# Mutating a nanobody against an Ssb-like OB fold

The surface our nanobody covers is a set of strands and flanking loops, rich in arginines and aromatic rings, with stretches of backbone open to hydrogen bonding. It belongs to a single-stranded DNA binding protein with an Ssb-like OB fold.

Here is the target: MKIAELKPGMRRVDVKGKIVDVESPREVQTKFGPGQVASATLQDESGSVKVTLWNENISKVAVNDTVEIQNGYVDSFRGELQLNVGRYGKLAKVE

And here is the starting nanobody: EVQLVESGGGVVQPGGSLRLSCAASGFTDDERGMYWYRQAAGIERELIASISYLGDAYYVDSVKGRFTISRDNSENTMYLQMNSLRAEDTGLYYCARYYDYYEADGDDPFYWGQGTLVTVSS

Predicted structure:
């Protein structure tokens, strides 16, 4: 689906786009212990969205990579959409 | 410990109104969206409305103009005002919200309430 079609509360979404920015990772405490999190910007022809990347997913992307997210979910934080991969989701570099 | 508690369901005639509430407690990140889902018999739960921490609302087409979502951040409570109710609105209504900083352990990322039943019948 296209990025502009994403709405908060959507589950099991599949999107493909280009990484145009990756913020520096930061360490946070989670209910499962410390984890690393970074925000990236994913863009397609319809728009862009922030993607939350956790742990090993952070190293899977670089600026200008084309990636696909399968079975992601969409949340809202402070009025901004966030696309999340989640444990059941997959992030893969396409080219 | 996190909790979502729905209330306000009941039996109402077509054209009637109900107001649902969802009280949230125990979350460490209060600035996330909250969601109403509904489940008719034999069907999977479906999203019907969402509201951001700043009050921006989204509705699916089948409820636009009839339902109004709102939230009171000082009480950690979300509401759904349901007007012009129809028989097809009958179902179990769930409040939902994502985990704080989860992960991501691979379970469903939503906390779900227990649901409150809405029955629209003459």
């Amino acid at each position: 689906m296209k990025i502009a079609e994403l709405k908060p509360g959507m589950r099991r979404v599949d999107v493909k786009g280009k990484i145009v920015d990756v913020e520096s990772p930061r360490e946070v405490q989670t209910k499962f212990g410390p984890g690393q999190v970074a925000s990236a910007t994913l863009q397609d022809e319809s728009g862009s969205v922030k993607v939350t990347l956790w742990n090993e997913n952070i190293s899977k992307v670089a600026v200008n990579d084309t990636v696909e997210i399968q079975n992601g979910y969409v949340d809202s934080f402070r009025g901004e959409l966030q696309l999340n991969v989640g444990r059941y989701g997959k992030l893969a570099k396409v080219e | 410990e996190v909790q979502l508690v729905e209330s306000g369901g009941g039996v109402v005639q077509p054209g009637g109104s109900l107001r649902l509430s969802c009280a949230a407690s125990g979350f460490t990140d209060d600035e996330r969206g909250m969601y109403w889902y509904r489940q008719a018999a034999g069907i999977e739960r479906e999203l019907i409305a969402s509201i951001s921490y700043l009050g921006d609302a989204y509705y699916v087409d089948s409820v636009k103009g009839r339902f109004t979502i709102s939230r009171d951040n000082s009480e950690n409570t979300m509401y759904l005002q349901m007007n012009s109710l129809r028989a097809e609105d009958t179902g179990l209504y769930y409040c939902a919200r994502y985990y704080d900083y989860y992960e991501a352990d691979g379970d469903d990322p939503f906390y779900w309430g227990q649901g409150t039943l809405v029955t629209v019948s003459s």

Numbering runs sequentially along each chain, without an antibody scheme, and mutations are always in the binder. Every structure and binding effect here is computed rather than measured.

## Asp105Glu

We begin in CDR3, where Asp105 grazes target Arg87. The mutant ranks about level with the starting design, which we keep. Glutamate also reaches target Tyr88, but its contacts are probably too faint to matter.

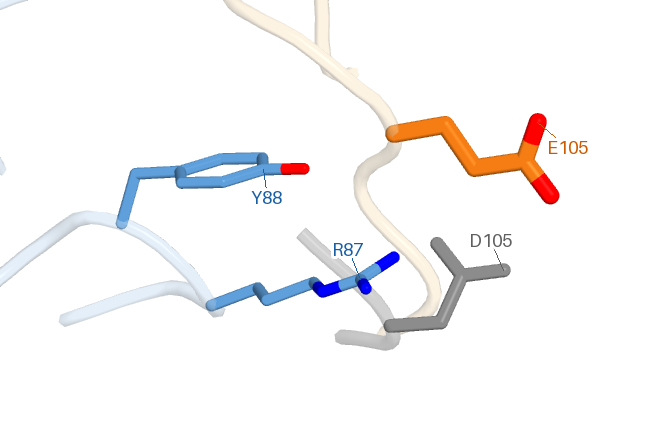
Asp105Glu, with the old binder laid onto the new pose: old side chain gray, new one orange, and target Arg87 and Tyr88 blue. Here and below, any dashes link polar atoms that lie close in one sampled model; only those that persist from model to model count as bonds in the text.

## Arg32Phe

In CDR1, Arg32 forms a salt bridge with target Asp75, lies against Phe77 and hydrogen-bonds to Gln82. Predicted binding is weaker, so arginine stays. The mutant cannot be placed reliably, but a phenyl ring offers neither charge nor hydrogen bonds, which may explain the loss.

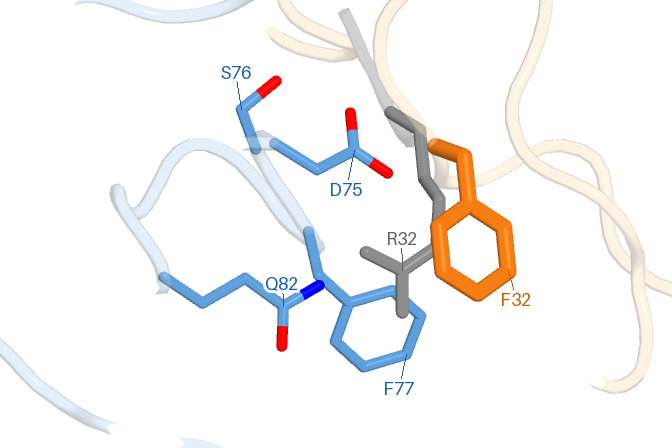
Arg32Phe with target Asp75, Ser76, Phe77 and Gln82.

## Glu31Gln

Next door, Glu31 rests on target Phe77 and Arg78, holding the latter through a salt bridge and a backbone hydrogen bond. Computed binding hardly moves, and we keep glutamate. Glutamine trades the salt bridge for a hydrogen bond and preserves the rest, so the charge seems dispensable.

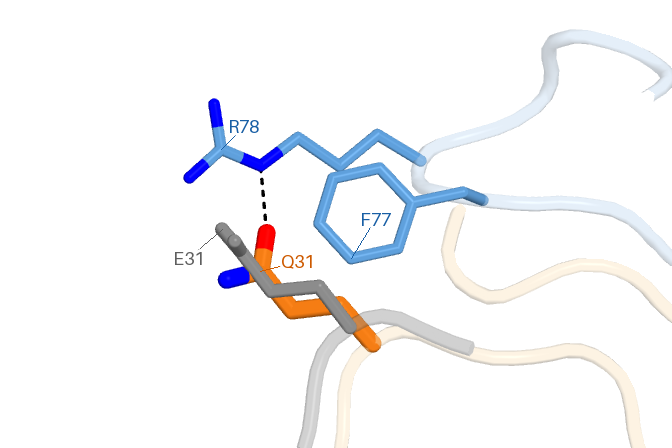
Glu31Gln beside target Phe77 and Arg78.

## Tyr35Leu+Asp56Thr

Tyr35 in CDR1 covers target Pro8 and Gly9 and hydrogen-bonds to Asp75 and the Ser76 backbone. Asp56 in CDR2 only brushes target Gly79. This mutant ranks lower and is dropped. Its pose is uncertain. Losing the tyrosine hydroxyl is a plausible cause, though we cannot separate the mutations.

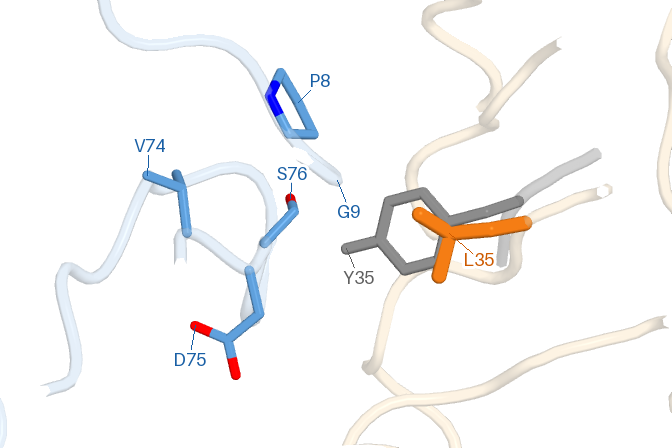
Tyr35Leu with target Pro8, Gly9, Asp75 and Ser76.

## Tyr101Pro

Back in CDR3, Tyr101 skims target Arg26, Val28, Thr30 and Trp54. The predicted effect is positive, making this the best design so far. Proline settles against target Trp54. Elsewhere, binder Ser50 gains a hydrogen bond to the target's Pro8 backbone, and binder Tyr98 stops leaning on target Val74. A compact ring may fit better while stiffening the loop.

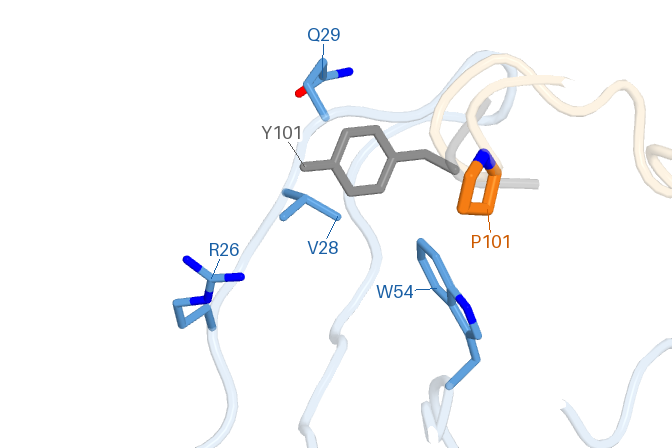
Tyr101Pro near target Arg26, Val28, Gln29 and Trp54.

## Tyr102Ile

Binder Tyr102 sits against target Val28 and Trp54. The mutant roughly ties with the best design so far and is set aside. Isoleucine keeps both contacts and adds target Thr30, while binder Asp107 loses its salt bridge to target Arg87. Either hydrophobic shape apparently serves.

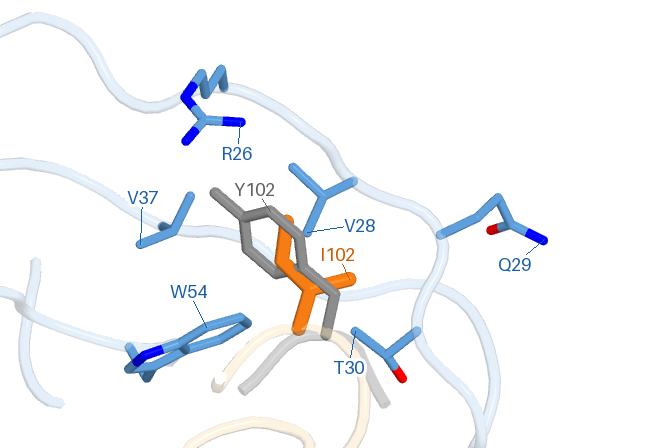
Tyr102Ile with target Val28, Thr30 and Trp54.

## Tyr98Ala

At the base of CDR3, Tyr98 now hydrogen-bonds to target Arg11 and presses on Tyr73 and Asp75. Computed binding goes up sharply, and we carry alanine forward. It touches only target Asp75, but look at what happens around it. Binder Asp107, Phe110 and Trp112 gain contacts with target Tyr88, Gly9 and Arg11, respectively, although Asp107 gives up its salt bridge to target Arg87. The bulky ring may have kept its neighbours from settling.

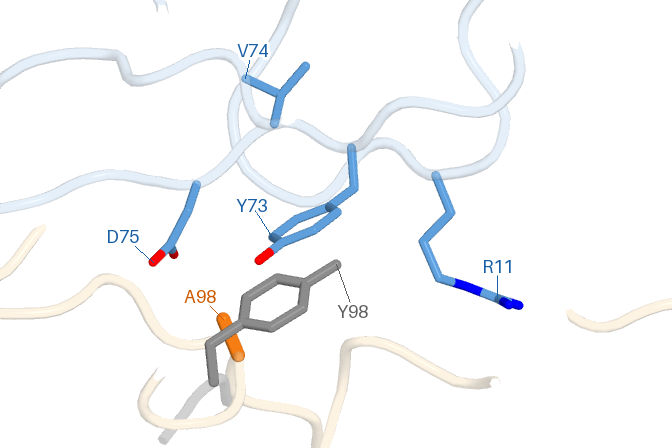
Tyr98Ala among target Arg11, Tyr73, Val74 and Asp75.

## Asp100Pro+Gly106Asp

In the same loop, Asp100 has no lasting target contact, and Gly106 grazes target Arg87 and Tyr88. The pair is expected to enhance affinity, so both join the best design so far. Pro100 also lacks a steady partner, and Asp106 merely brushes target Tyr88, so contacts don't explain the gain. Either mutation could act through loop shape.

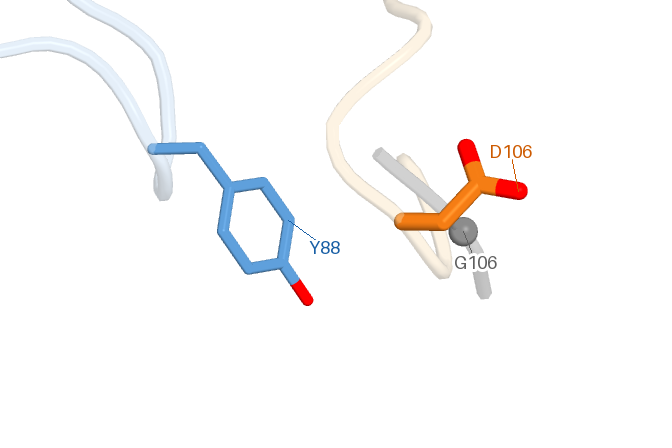
Gly106Asp beside target Tyr88.

## Tyr53His

Over in CDR2, Tyr53 makes no consistent contact with the target. The predicted effect is neutral, and tyrosine stays. Histidine is equally unengaged, which probably explains the tolerance. Meanwhile, binder Tyr102 picks up target Asn55, and binder Leu54 leaves target Arg78.

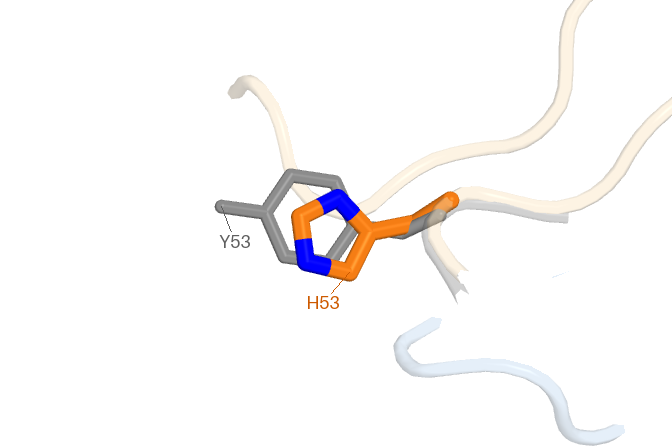
Tyr53His, with no target residue close enough to draw.

## Asp56Arg

Binder Asp56 by now has no stable partner on the target. Reversing its charge leaves predicted binding about the same, so we keep aspartate. Arginine finds no partner either, though binder Tyr102 again gains target Asn55. This position likely faces solvent.

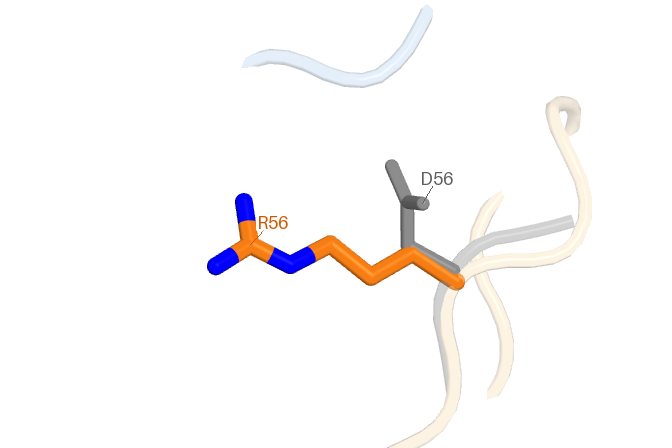
Asp56Arg, with no target residue near enough to show.

## Asp106Trp+Pro109His

In CDR3, Asp106 skims target Tyr88, while Pro109 rests on target Arg11 and Tyr73. Computed binding goes down, and neither mutation is kept. Tryptophan finds no steady contact. Histidine loses target Arg11 but touches Tyr73, Gly86 and Tyr88 and hydrogen-bonds to the Arg87 and Tyr88 backbones, while binder Phe110 gains target Tyr73. Lost proline rigidity or an exposed tryptophan might outweigh these additions.

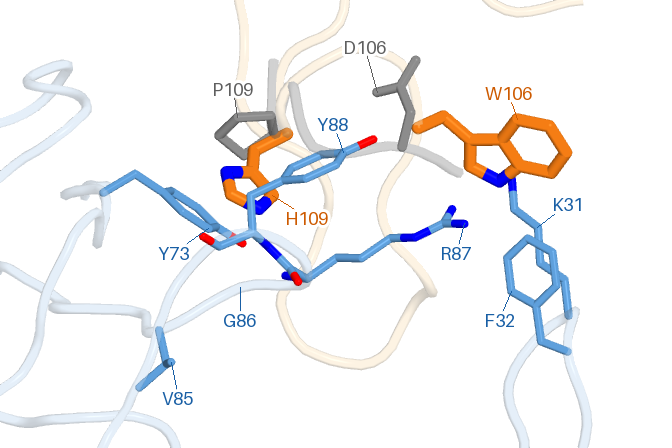
Asp106Trp+Pro109His with target Tyr73, Gly86, Arg87 and Tyr88.

## Ser50Leu

Ser50 in CDR2 nestles against target Pro8 and hydrogen-bonds to its backbone. Predicted binding is far weaker, so serine stays. Leucine still touches Pro8 but cannot make that bond. In the framework, Glu44 loses its salt bridge to target Arg12, and binder Leu47 leaves target Gly9 and Met10. Extra bulk seems to pry the surfaces apart.

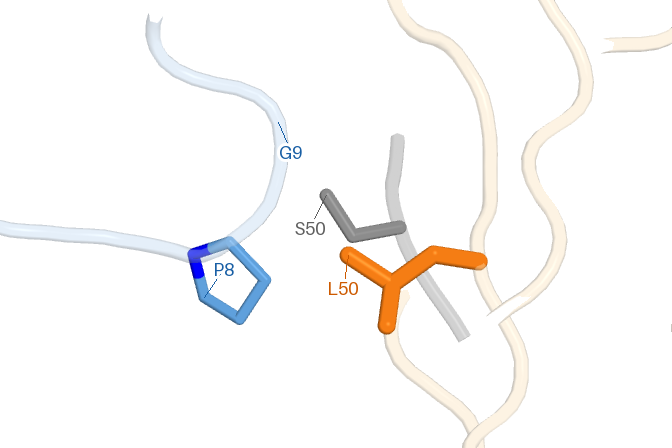
Ser50Leu against target Pro8 and Gly9.

## Ser50Met

What about replacing that serine, bonded to target Pro8, with a flexible, unbranched chain? This mutant also ranks far lower and is discarded. Methionine touches target Pro8 and Ser76, and binder Tyr102 gains target Asn55, but the same hydrogen bond and framework contacts disappear. Together, these mutants suggest a tight site suited to a small hydroxyl-bearing residue.

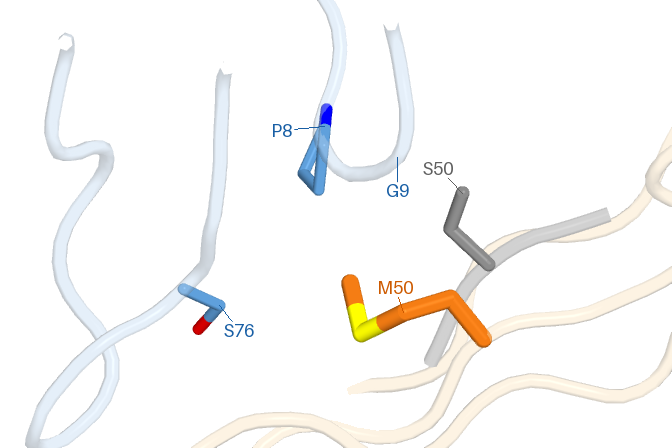
Ser50Met with target Pro8, Gly9 and Ser76.

## Glu31Asp

We return to binder Glu31, lying on target Phe77 and paired with Arg78. The ranking is essentially unchanged, and glutamate remains. Aspartate makes the same interactions, though binder Pro109 slips off target Arg11. As with glutamine, the backbone bond survives, and it may matter more than side-chain length or charge.

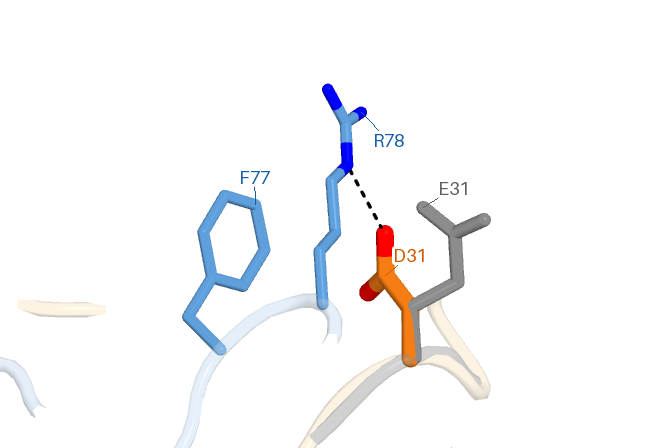
Glu31Asp beside target Phe77 and Arg78.

## Asp106Gly

Now binder Asp106, lightly touching target Tyr88, reverts to glycine. Computed binding holds about steady, and the best design so far keeps aspartate. Glycine's backbone hydrogen-bonds to target Tyr88, binder Phe110 gains target Tyr73, and binder Pro109 loses target Arg11. Since Pro100 is still in place, Asp100Pro probably supplied the earlier pair's gain.

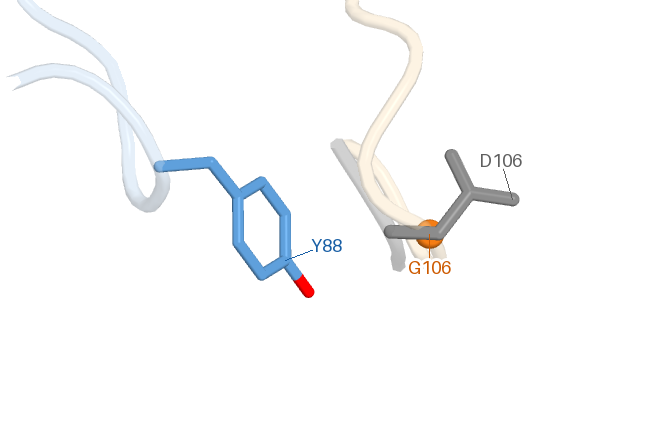
Asp106Gly near target Tyr88.

## Gly33Ser

In CDR1, Gly33 hydrogen-bonds to target Ser76, backbone to backbone. The predicted effect is strongly negative, so glycine stays. Serine preserves that bond, but binder Tyr35 loses its own to Ser76, and binder Glu44 and Leu47 let go of target Arg12 and Met10, respectively. There may be no room for a side chain, or the backbone may need glycine's freedom.

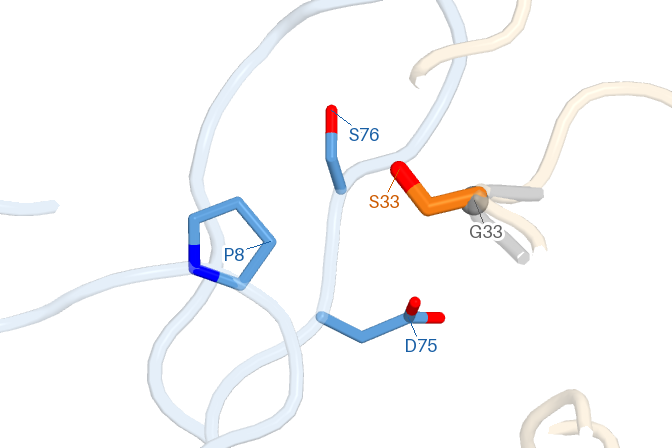
Gly33Ser among target Pro8, Asp75 and Ser76.

## Tyr98Ala+Asp100Pro+Tyr101Pro+Gly106Asp

These CDR3 mutations make up the best design overall. It ranks far higher than the start, and its interface is predicted with confidence.

Here is its sequence: EVQLVESGGGVVQPGGSLRLSCAASGFTDDERGMYWYRQAAGIERELIASISYLGDAYYVDSVKGRFTISRDNSENTMYLQMNSLRAEDTGLYYCARAYPPYEADDDDPFYWGQGTLVTVSS

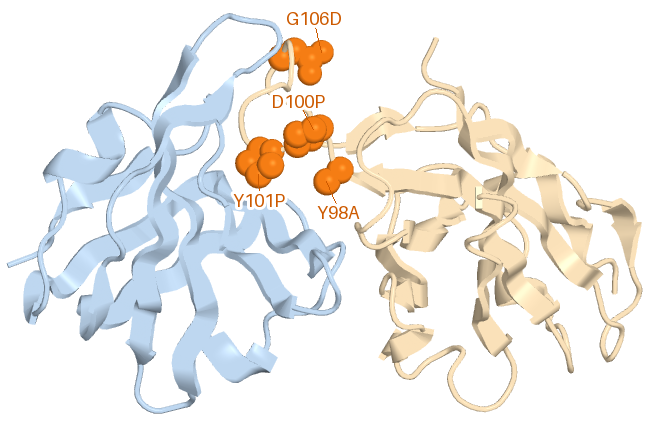
The final complex, with the target pale blue, the binder pale orange and the mutated side chains as orange spheres.

So what does this target want? Along its Asp75 to Arg78 stretch, the predictions favor a binder with arginine at 32, glycine at 33 and probably tyrosine at 35. Binder position 31 accepts glutamate, aspartate or glutamine. At the target's Pro8 loop, they favor a small, hydrogen-bonding serine at binder position 50, with framework Glu44 and Leu47 seated alongside.

In CDR3, they favor alanine at 98, apparently letting binder Phe110 and Trp112 close around target Gly9 and Arg11. They also favor proline at 101, which ends up against target Asn84, and probably proline at 100. Binder positions 53, 56, 102 and 105 tolerate the changes tried.

For stronger predicted binding, avoid combining tryptophan at 106 with histidine at 109, preserve the polar contacts to target Asp75, and above all keep bulk out of binder positions 33, 50 and 98.